The target is a DUF465 domain-containing protein from unclassified Acidobacteriota.

Target sequence: MDRSLEELKQELIATNEEFSRLAKEHSEHKRRLEELYQHPHLSTANRVEEVNLKKRKLYLKDQMERILQKHKKEMVA

Starting antibody Fv, with its heavy chain (HC) and light chain (LC) each numbered sequentially: VH: QVQLQQPGTELVNPGASLKMSCKTSGYTFTFWTMHWVKQTPGQGLEWIGAINLEEDEISYSQKFKGKATLTTDTSSSTAYMQLSSLTSEDSAVYYCARDNDIGMDYWGQGTSVTVSS VL: QIVLTQSPSSLAVSVGEKVTLSCKSSQSLNKNGRSLSDLAWYQQKSGRSPKLLLHWVFMRASGVPDRFTGSGSGTDFTLTISSVKAEDLAVYYCQQSDDDPYTFGGGTKLEIK

Modelled complex:
């Protein structure tokens, strides 16, 4: 039975420890970026933090993508 | 291997509507924002709009509101753009492009639209 | 909306020369107090789709040679090619995603003598 990728994402958040950890960390980095944008302070430290948060957020989303693609193939097979 | 596949050419009559596809593979379609960009010969690039399925958001450039409609079919991982009431000014190459949250890192090959008189 | 003005509109250089391309925005690219400007550069070769070169002013995308560098802040941004190669023949576009709508510059056509 072929399921939507969104349904698989929600199932993995609930059942897969690695995916759940990645999703939580991704959400935390997204939230911190939103905080930086809401309370602007153009310091060197904020510039470095913004770069690091964006890079880490992308990395986490790529790792979640890898897990989703693996389990999507297993569902279809 | 991320791929965005677009039809190569479309010949259409003035006044018609055209719905073009952008079929994706190699990534989770609903994780990333899809952009649409118009390129007119000699004019450069114009952003039409974007659809972000993760945040359930659709944005249009004001110039293209009423002209372009962005939709998706998540079951086939395909993005669509419909252009309405076509005129010669709509003759252009239209790209779909995936945004990786920092830039448009993958682009389709473009659909060349010619609106004949 | 933010207008990006690129100069020169075209130029021709010899292989090995240093090239600097300008992109000026109609307003500062710092919406919501962001410490990084959302300013990207794209390369488009004839008959091809654009290719992302740089994002956040100076960050090279994966696989982009280090002869491509970016700089600038506020309203003034540059793309520098330190030693031009024949394969660099293309049109170069700057693009901002600081505010909606996203906008592109008019492009700079780089030709090789």

Every structure and binding outcome here is a computed prediction, not a measurement.

We begin with HC glutamate 54 to aspartate, LC asparagine 32 to glycine and LC aspartate 98 to glutamate. The starting design cannot be placed reliably on the target, so the old residues have no contacts to describe. With that design as the baseline, the mutations raise predicted affinity, and this variant becomes the parent, the best design so far, on which further mutations are made.

HC Asp54, in CDR-H2, rests against target Leu5 and forms salt bridges with target Lys9 and Lys61. LC Gly32 grazes target Pro40, and LC Glu98 makes no lasting contact. A short acid plausibly suits the two lysines, although any of the three mutations could contribute.

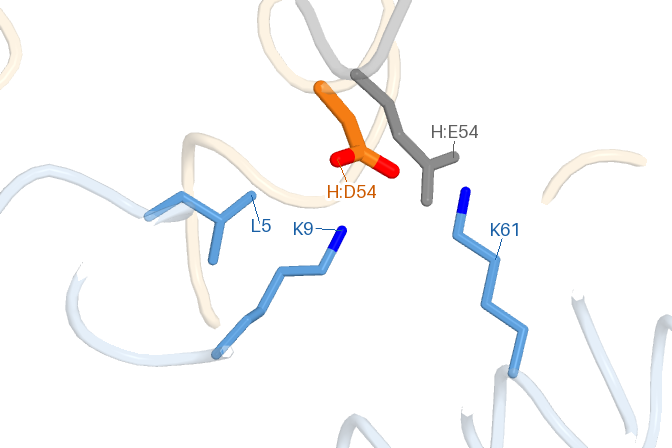
HC glutamate 54 to aspartate, with the old side chain in gray, the new one in orange, and target Leu5, Lys9 and Lys61 in blue. In every panel, a dashed line is a polar contact in that particular model; the text follows the consensus of the predictions, so the two can differ.

Next come HC isoleucine 102 to leucine and LC glycine 33 to serine. The isoleucine, in CDR-H3, lies against target Leu58, while the glycine, in CDR-L1, brushes target Leu42 and Arg47. If these mutations are made, the antibody is predicted to bind far worse. No reliable binding arrangement emerges, so contacts cannot tell us why. One possibility is that the glycine's position has little room for a side chain.

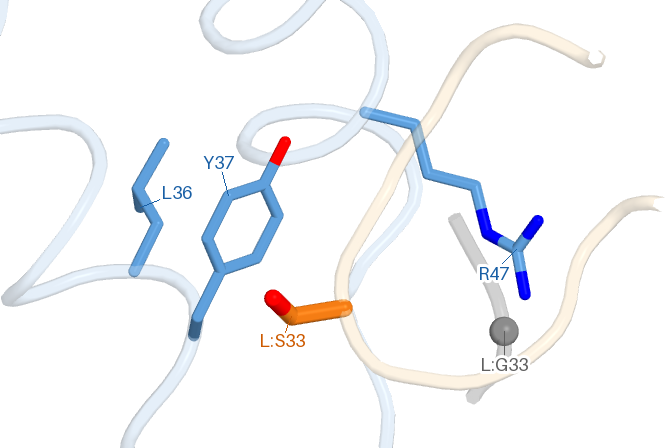
LC glycine 33 to serine, overlaid on the parent's pose near target Leu36, Tyr37 and Arg47.

Now take HC aspartate 54 to leucine with LC arginine 34 to glycine. The aspartate pairs with target Lys9 and Lys61, and the arginine leans on target Tyr37. This variant shows greatly reduced binding in the prediction and has no well-defined position on the target. Leucine cannot form salt bridges and glycine has no side chain to offer the tyrosine, so either loss could be responsible.

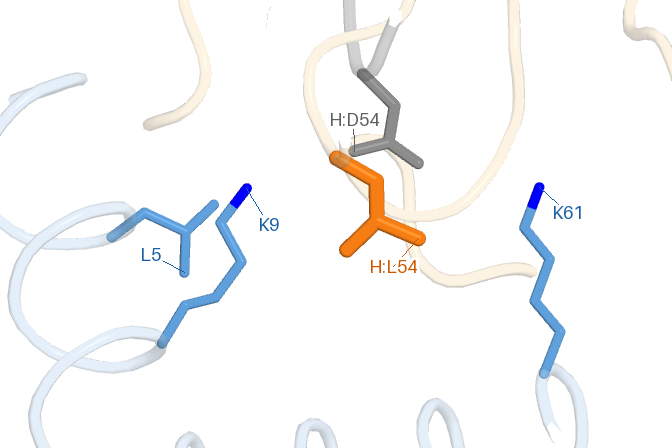
HC aspartate 54 to leucine, with target Leu5, Lys9 and Lys61.

Consider HC phenylalanine 31 to leucine and LC arginine 34 to lysine. The arginine contacts target Tyr37. The phenylalanine, in CDR-H1, nestles among target Leu5, Lys61, Met64, Glu65 and Leu68, with a backbone hydrogen bond to that lysine. The computed consequence is that binding worsens sharply. The variant cannot be placed with confidence. Both swaps look conservative, but leucine may be too small to cover the helical surface that the ring spans.

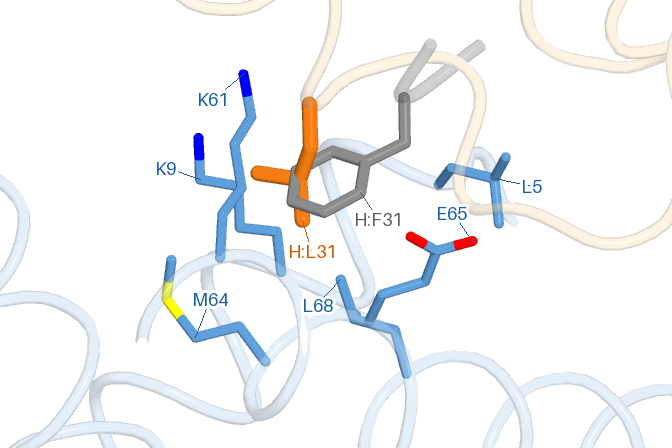
HC phenylalanine 31 to leucine among target Leu5, Lys61, Met64, Glu65 and Leu68.

Another variant combines HC tyrosine 27 to phenylalanine, HC asparagine 100 to serine and HC isoleucine 102 to tryptophan. The tyrosine skims target Glu65 and Gln69, and the other two meet target Leu58, the asparagine only lightly. After these mutations, the antibody is expected to bind more loosely. Its placement is uncertain. Tryptophan may be too bulky beside target Leu58, but its effect cannot be separated from the others.

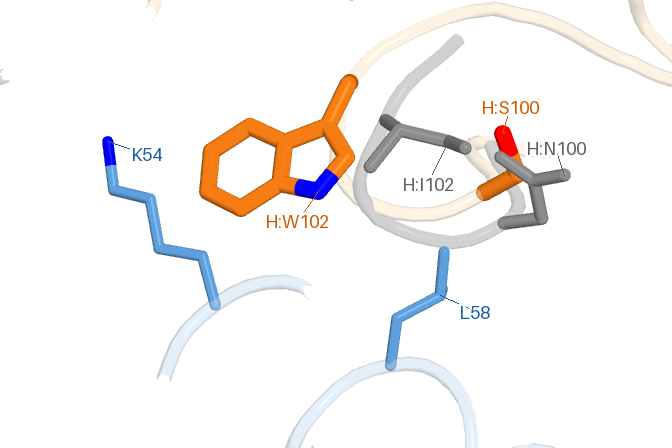
HC isoleucine 102 to tryptophan and HC asparagine 100 to serine, overlaid on the parent's pose near target Lys54 and Leu58.

We turn to HC tyrosine 27 to asparagine, HC glutamate 55 to proline and LC serine 35 to asparagine. The tyrosine lightly touches target Glu65 and Gln69, and the glutamate forms a salt bridge with target Lys30. The serine sits against target Arg47 and hydrogen bonds to target Glu50. One would expect this variant to bind more weakly than the parent. No dependable complex is found. Proline gives up the charge pair and restricts the CDR-H2 backbone, which may account for some of the loss.

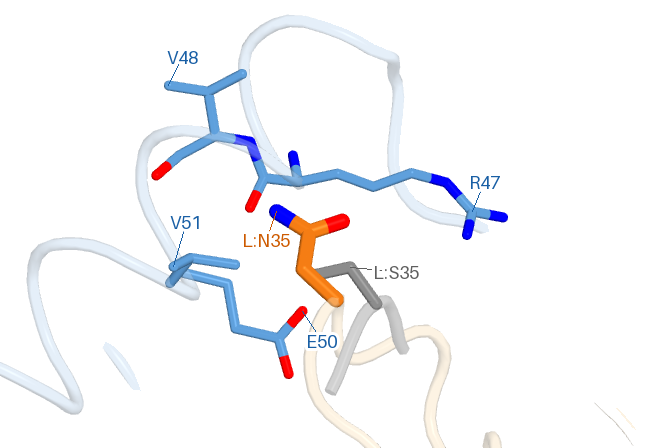
LC serine 35 to asparagine, overlaid on the parent's pose near target Arg47, Glu50 and Val51.

The next mutations are HC phenylalanine 31 to histidine and, in CDR-L2, LC tryptophan 56 to glutamate and LC methionine 59 to isoleucine. The phenylalanine covers the patch around target Met64, the tryptophan lies along target Lys54, and the methionine has no consistent partner. Relative to the parent, they lower predicted affinity greatly, leaving no clear binding mode. Replacing two large aromatic side chains with more polar ones probably costs packing that a possible glutamate-lysine pair cannot repay.

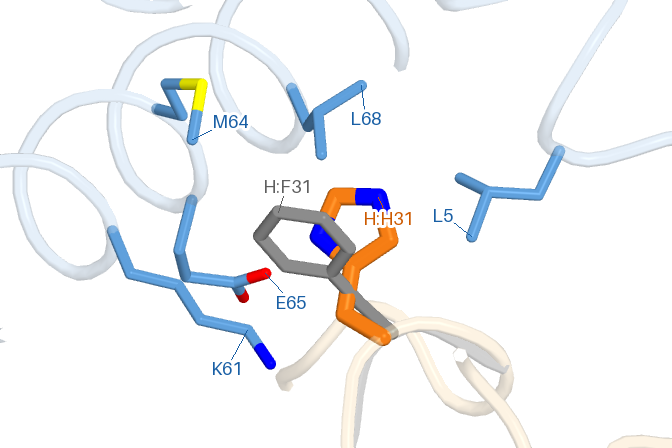
HC phenylalanine 31 to histidine, overlaid on the parent's pose among target Leu5, Met64 and Leu68.

HC phenylalanine 31 to valine is now paired with HC glutamate 55 to isoleucine. The old residues meet the patch around target Met64 and the charge of target Lys30, respectively. With both mutations made, the antibody is predicted to bind much worse. Its contacts cannot be assigned, but valine presumably reaches less of the patch, and isoleucine has no charge to offer the lysine.

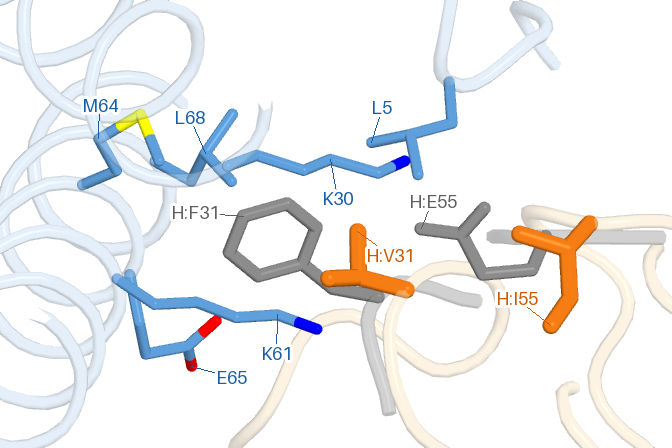
HC phenylalanine 31 to valine and HC glutamate 55 to isoleucine, with target Leu5, Lys30, Met64 and Leu68.

Within CDR-L1, take LC glycine 33 to proline and LC leucine 36 to glutamate. The glycine just reaches target Leu42 and Arg47, and the leucine rests on target Val51 and Lys54. The variant shows reduced predicted binding and settles into no convincing position. Proline may distort the loop, and a charged glutamate is probably a poor neighbor for the valine, even with a lysine nearby.

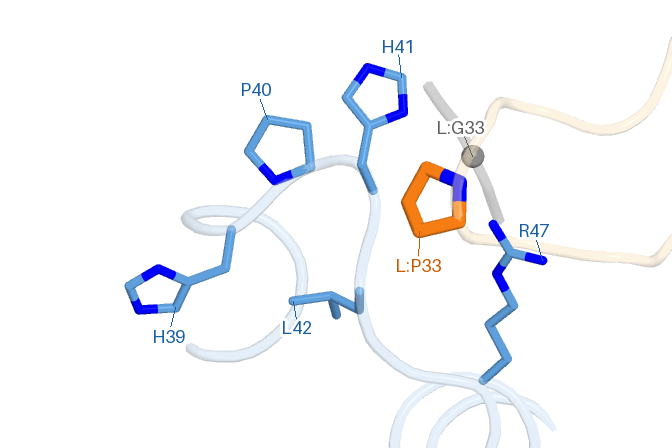
LC glycine 33 to proline beside target Pro40, His41, Leu42 and Arg47.

Now consider HC threonine 30 to alanine and LC alanine 61 to tyrosine. The threonine contacts target Leu5, while the LC alanine, in CDR-L2, has no stable contact. The modelled consequence is that binding improves greatly, and this variant becomes the parent.

HC Ala30 still meets target Leu5, and LC Tyr61 finds no regular partner. HC Asp54 loses its salt bridge to target Lys61 and comes near the like charge of target Glu6, while LC Leu36 no longer rests on target Lys54. These contacts do not explain the gain, and neither mutation can take the credit alone.

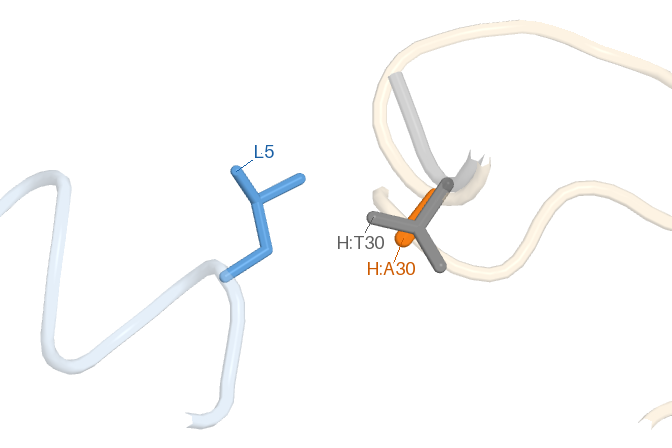
HC threonine 30 to alanine beside target Leu5.

This parent receives HC glycine 26 to tyrosine, HC alanine 30 to glutamate and LC serine 35 to asparagine. The glycine grazes target Gln69, the alanine meets target Leu5, and the serine hydrogen bonds to target Glu50. After these mutations, binding is predicted to be looser.

HC Tyr26 still only grazes its partner. HC Glu30 adds a salt bridge to target Lys72, and LC Asn35 keeps the hydrogen bonds while packing against target Leu42, Asn46 and Arg47. LC Asp38 also gains a salt bridge to target Lys54, but LC Trp56 loses contact with target Leu58. That hydrophobic loss may matter, though the contacts give no clear explanation. More contacts need not mean a better design.

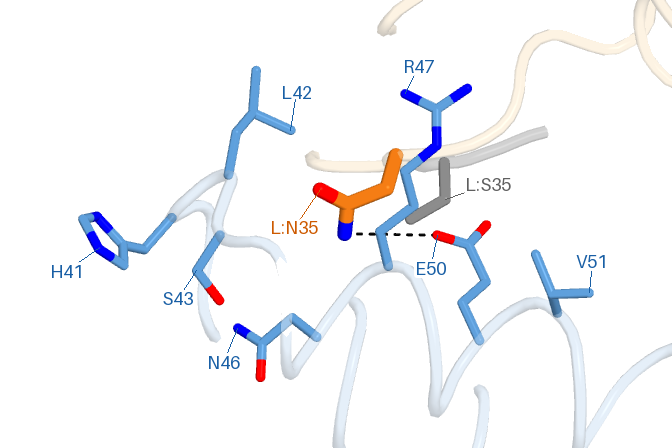
LC serine 35 to asparagine, with target Leu42, Asn46, Arg47 and Glu50.

Next are HC phenylalanine 31 to tyrosine and HC aspartate 101 to glycine. The ring occupies the patch around target Met64, and the aspartate, in CDR-H3, lies against target Lys61 in a salt bridge. One would expect this variant to bind far more weakly than the parent.

HC Tyr31 keeps most of the ring's contacts but loses target Met64. HC Gly101 makes no steady contact, and LC Trp56 parts from target Leu58. Since HC Asp54 no longer pairs with target Lys61, removing that lysine's remaining acidic partner is a likely cost, though the added hydroxyl may also hurt.

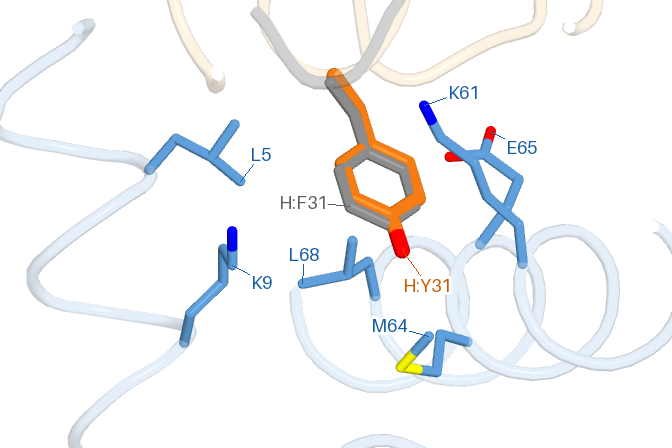
HC phenylalanine 31 to tyrosine among target Leu5, Lys61, Met64, Glu65 and Leu68.

Take HC glycine 26 to aspartate, HC isoleucine 102 to leucine and LC glycine 32 to proline. The HC glycine brushes target Gln69, the isoleucine sits on target Leu58, and the LC glycine skims target His39 and Pro40. The mutations keep predicted affinity at about the parent's level, and the parent is retained.

HC Asp26 remains marginal, LC Pro32 has no lasting contact, and HC Leu102 takes over the packing on target Leu58. Leucine seems acceptable here, which casts suspicion on LC glycine 33 to serine, its earlier companion, although the parent has since changed.

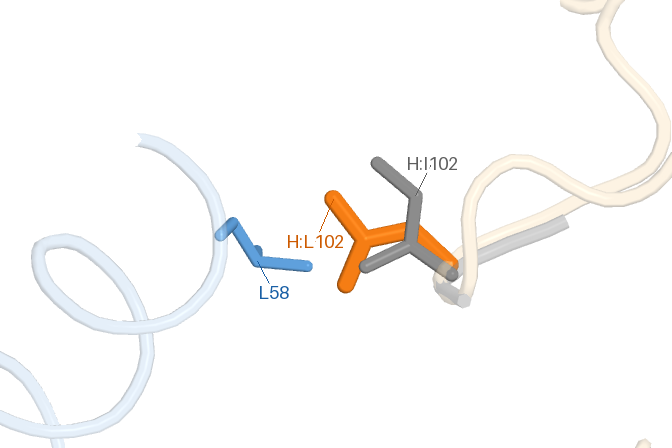
HC isoleucine 102 to leucine beside target Leu58.

Another variant joins HC tyrosine 27 to glycine with HC asparagine 100 to methionine. Both old residues make only glancing contacts, the tyrosine with target Glu65 and Gln69 and the asparagine with target Leu58. If both are replaced in this way, the antibody is predicted to bind far worse. No trustworthy pose remains. Such light contacts hardly explain the loss, so one or both residues may help to shape their loops.

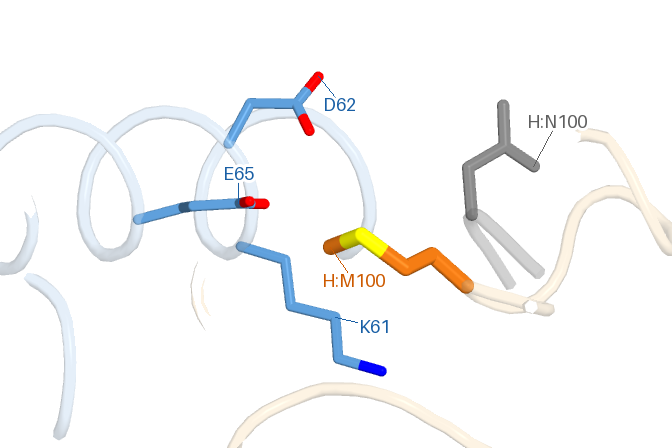
HC asparagine 100 to methionine, with target Lys61, Asp62 and Glu65.

We move to HC threonine 28 to isoleucine and LC leucine 36 to arginine. The threonine hydrogen bonds to target Glu65 and Gln69, and the leucine rests on target Val51. This variant shows strongly reduced binding in the computation.

HC Ile28 keeps a backbone hydrogen bond and packs against target Glu65, Leu68 and Gln69, but the side-chain hydrogen bonds are gone. LC Arg36 finds no steady partner. Although HC Gly26 gains a backbone hydrogen bond to target Gln69, HC Asp101 loses its packing on target Lys61, and LC Trp56 its packing on target Leu58. The likely lesson is that a polar site and a nonpolar site each receive the opposite chemistry.

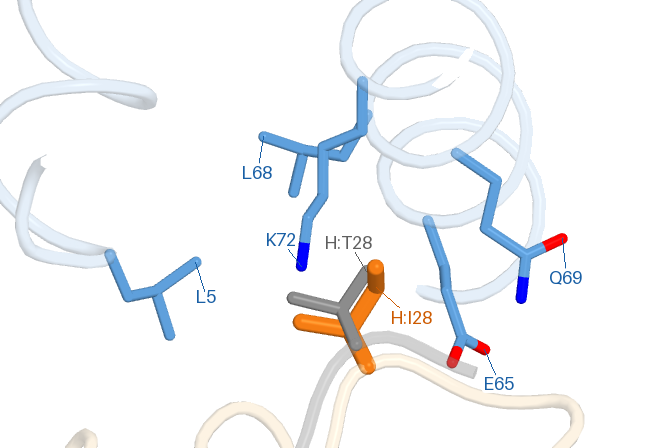
HC threonine 28 to isoleucine, with target Glu65, Leu68 and Gln69.

Now come LC serine 35 to alanine, LC valine 57 to alanine and LC methionine 59 to aspartate. The serine makes backbone and side-chain hydrogen bonds with target Glu50. In CDR-L2, the valine has no stable contact and the methionine just reaches target Lys55. The predicted consequence is that binding improves, and all three mutations are carried forward.

LC Ala35 keeps the backbone bond and settles against target Arg47, while LC Ala57 and LC Asp59 make no lasting contact. New packing joins LC Arg34 to target Glu50, LC Leu36 to target Lys54, and LC Trp56 to target Lys55. Together the mutations may let both loops sit closer to the helix.

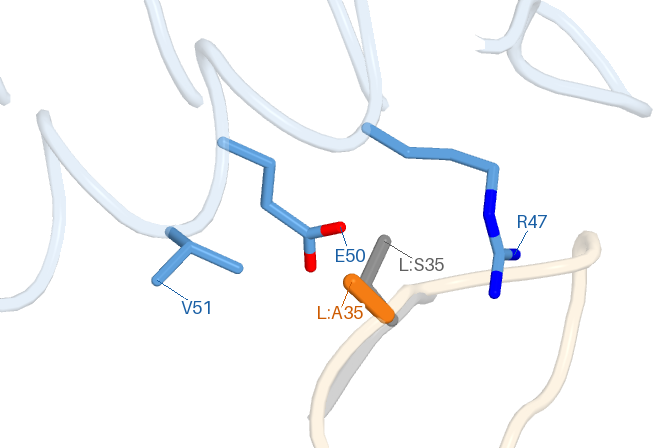
LC serine 35 to alanine, with target Arg47, Glu50 and Val51.

This variant is the best overall, with a confidently modelled interface and far better predicted binding than the start. It carries HC Ala30 and Asp54, together with LC Gly32, Ala35, Ala57, Asp59, Tyr61 and Glu98.

Final sequence: VH: QVQLQQPGTELVNPGASLKMSCKTSGYTFAFWTMHWVKQTPGQGLEWIGAINLDEDEISYSQKFKGKATLTTDTSSSTAYMQLSSLTSEDSAVYYCARDNDIGMDYWGQGTSVTVSS VL: QIVLTQSPSSLAVSVGEKVTLSCKSSQSLNKGGRALSDLAWYQQKSGRSPKLLLHWAFDRYSGVPDRFTGSGSGTDFTLTISSVKAEDLAVYYCQQSEDDPYTFGGGTKLEIK

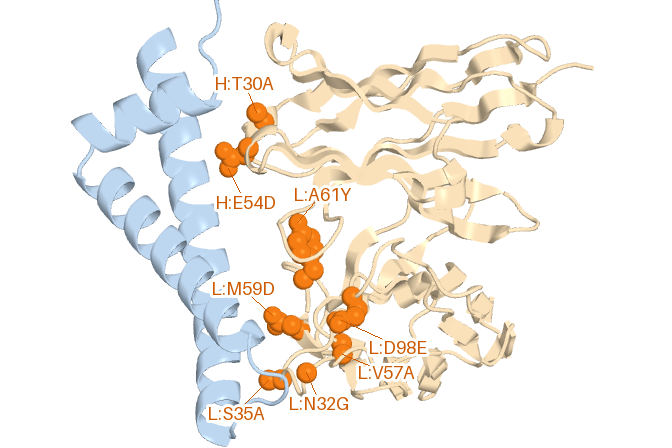
The final complex, with the target in pale blue, the binder in pale orange and side chains that differ from the start as orange spheres.

For this target, the predictions favor hydrophobic packing along its helices, bordered by matched polar groups. HC Phe31 covers the patch formed by target Leu5, Met64 and Leu68, flanked by a small HC Ala30 and by HC Trp32 against target Lys61 and Glu65. HC Thr28 supplies a hydroxyl for target Glu65 and Gln69. Acids at HC positions 54, 55 and 101 meet target Lys9, Lys30 and Lys61, respectively, and isoleucine or leucine at HC position 102 covers target Leu58.

On the LC, they favor small residues at positions 33 and 35 near target Arg47, arginine at 34 against target Tyr37, leucine at 36 on target Val51, and tryptophan at 56 across target Lys54, Lys55 and Leu58. They argue against replacing HC Phe31 or HC Tyr27, removing the interface acids, enlarging LC Gly33, or putting a charge at LC position 36. Because every variant combines mutations, each of these preferences remains an inference.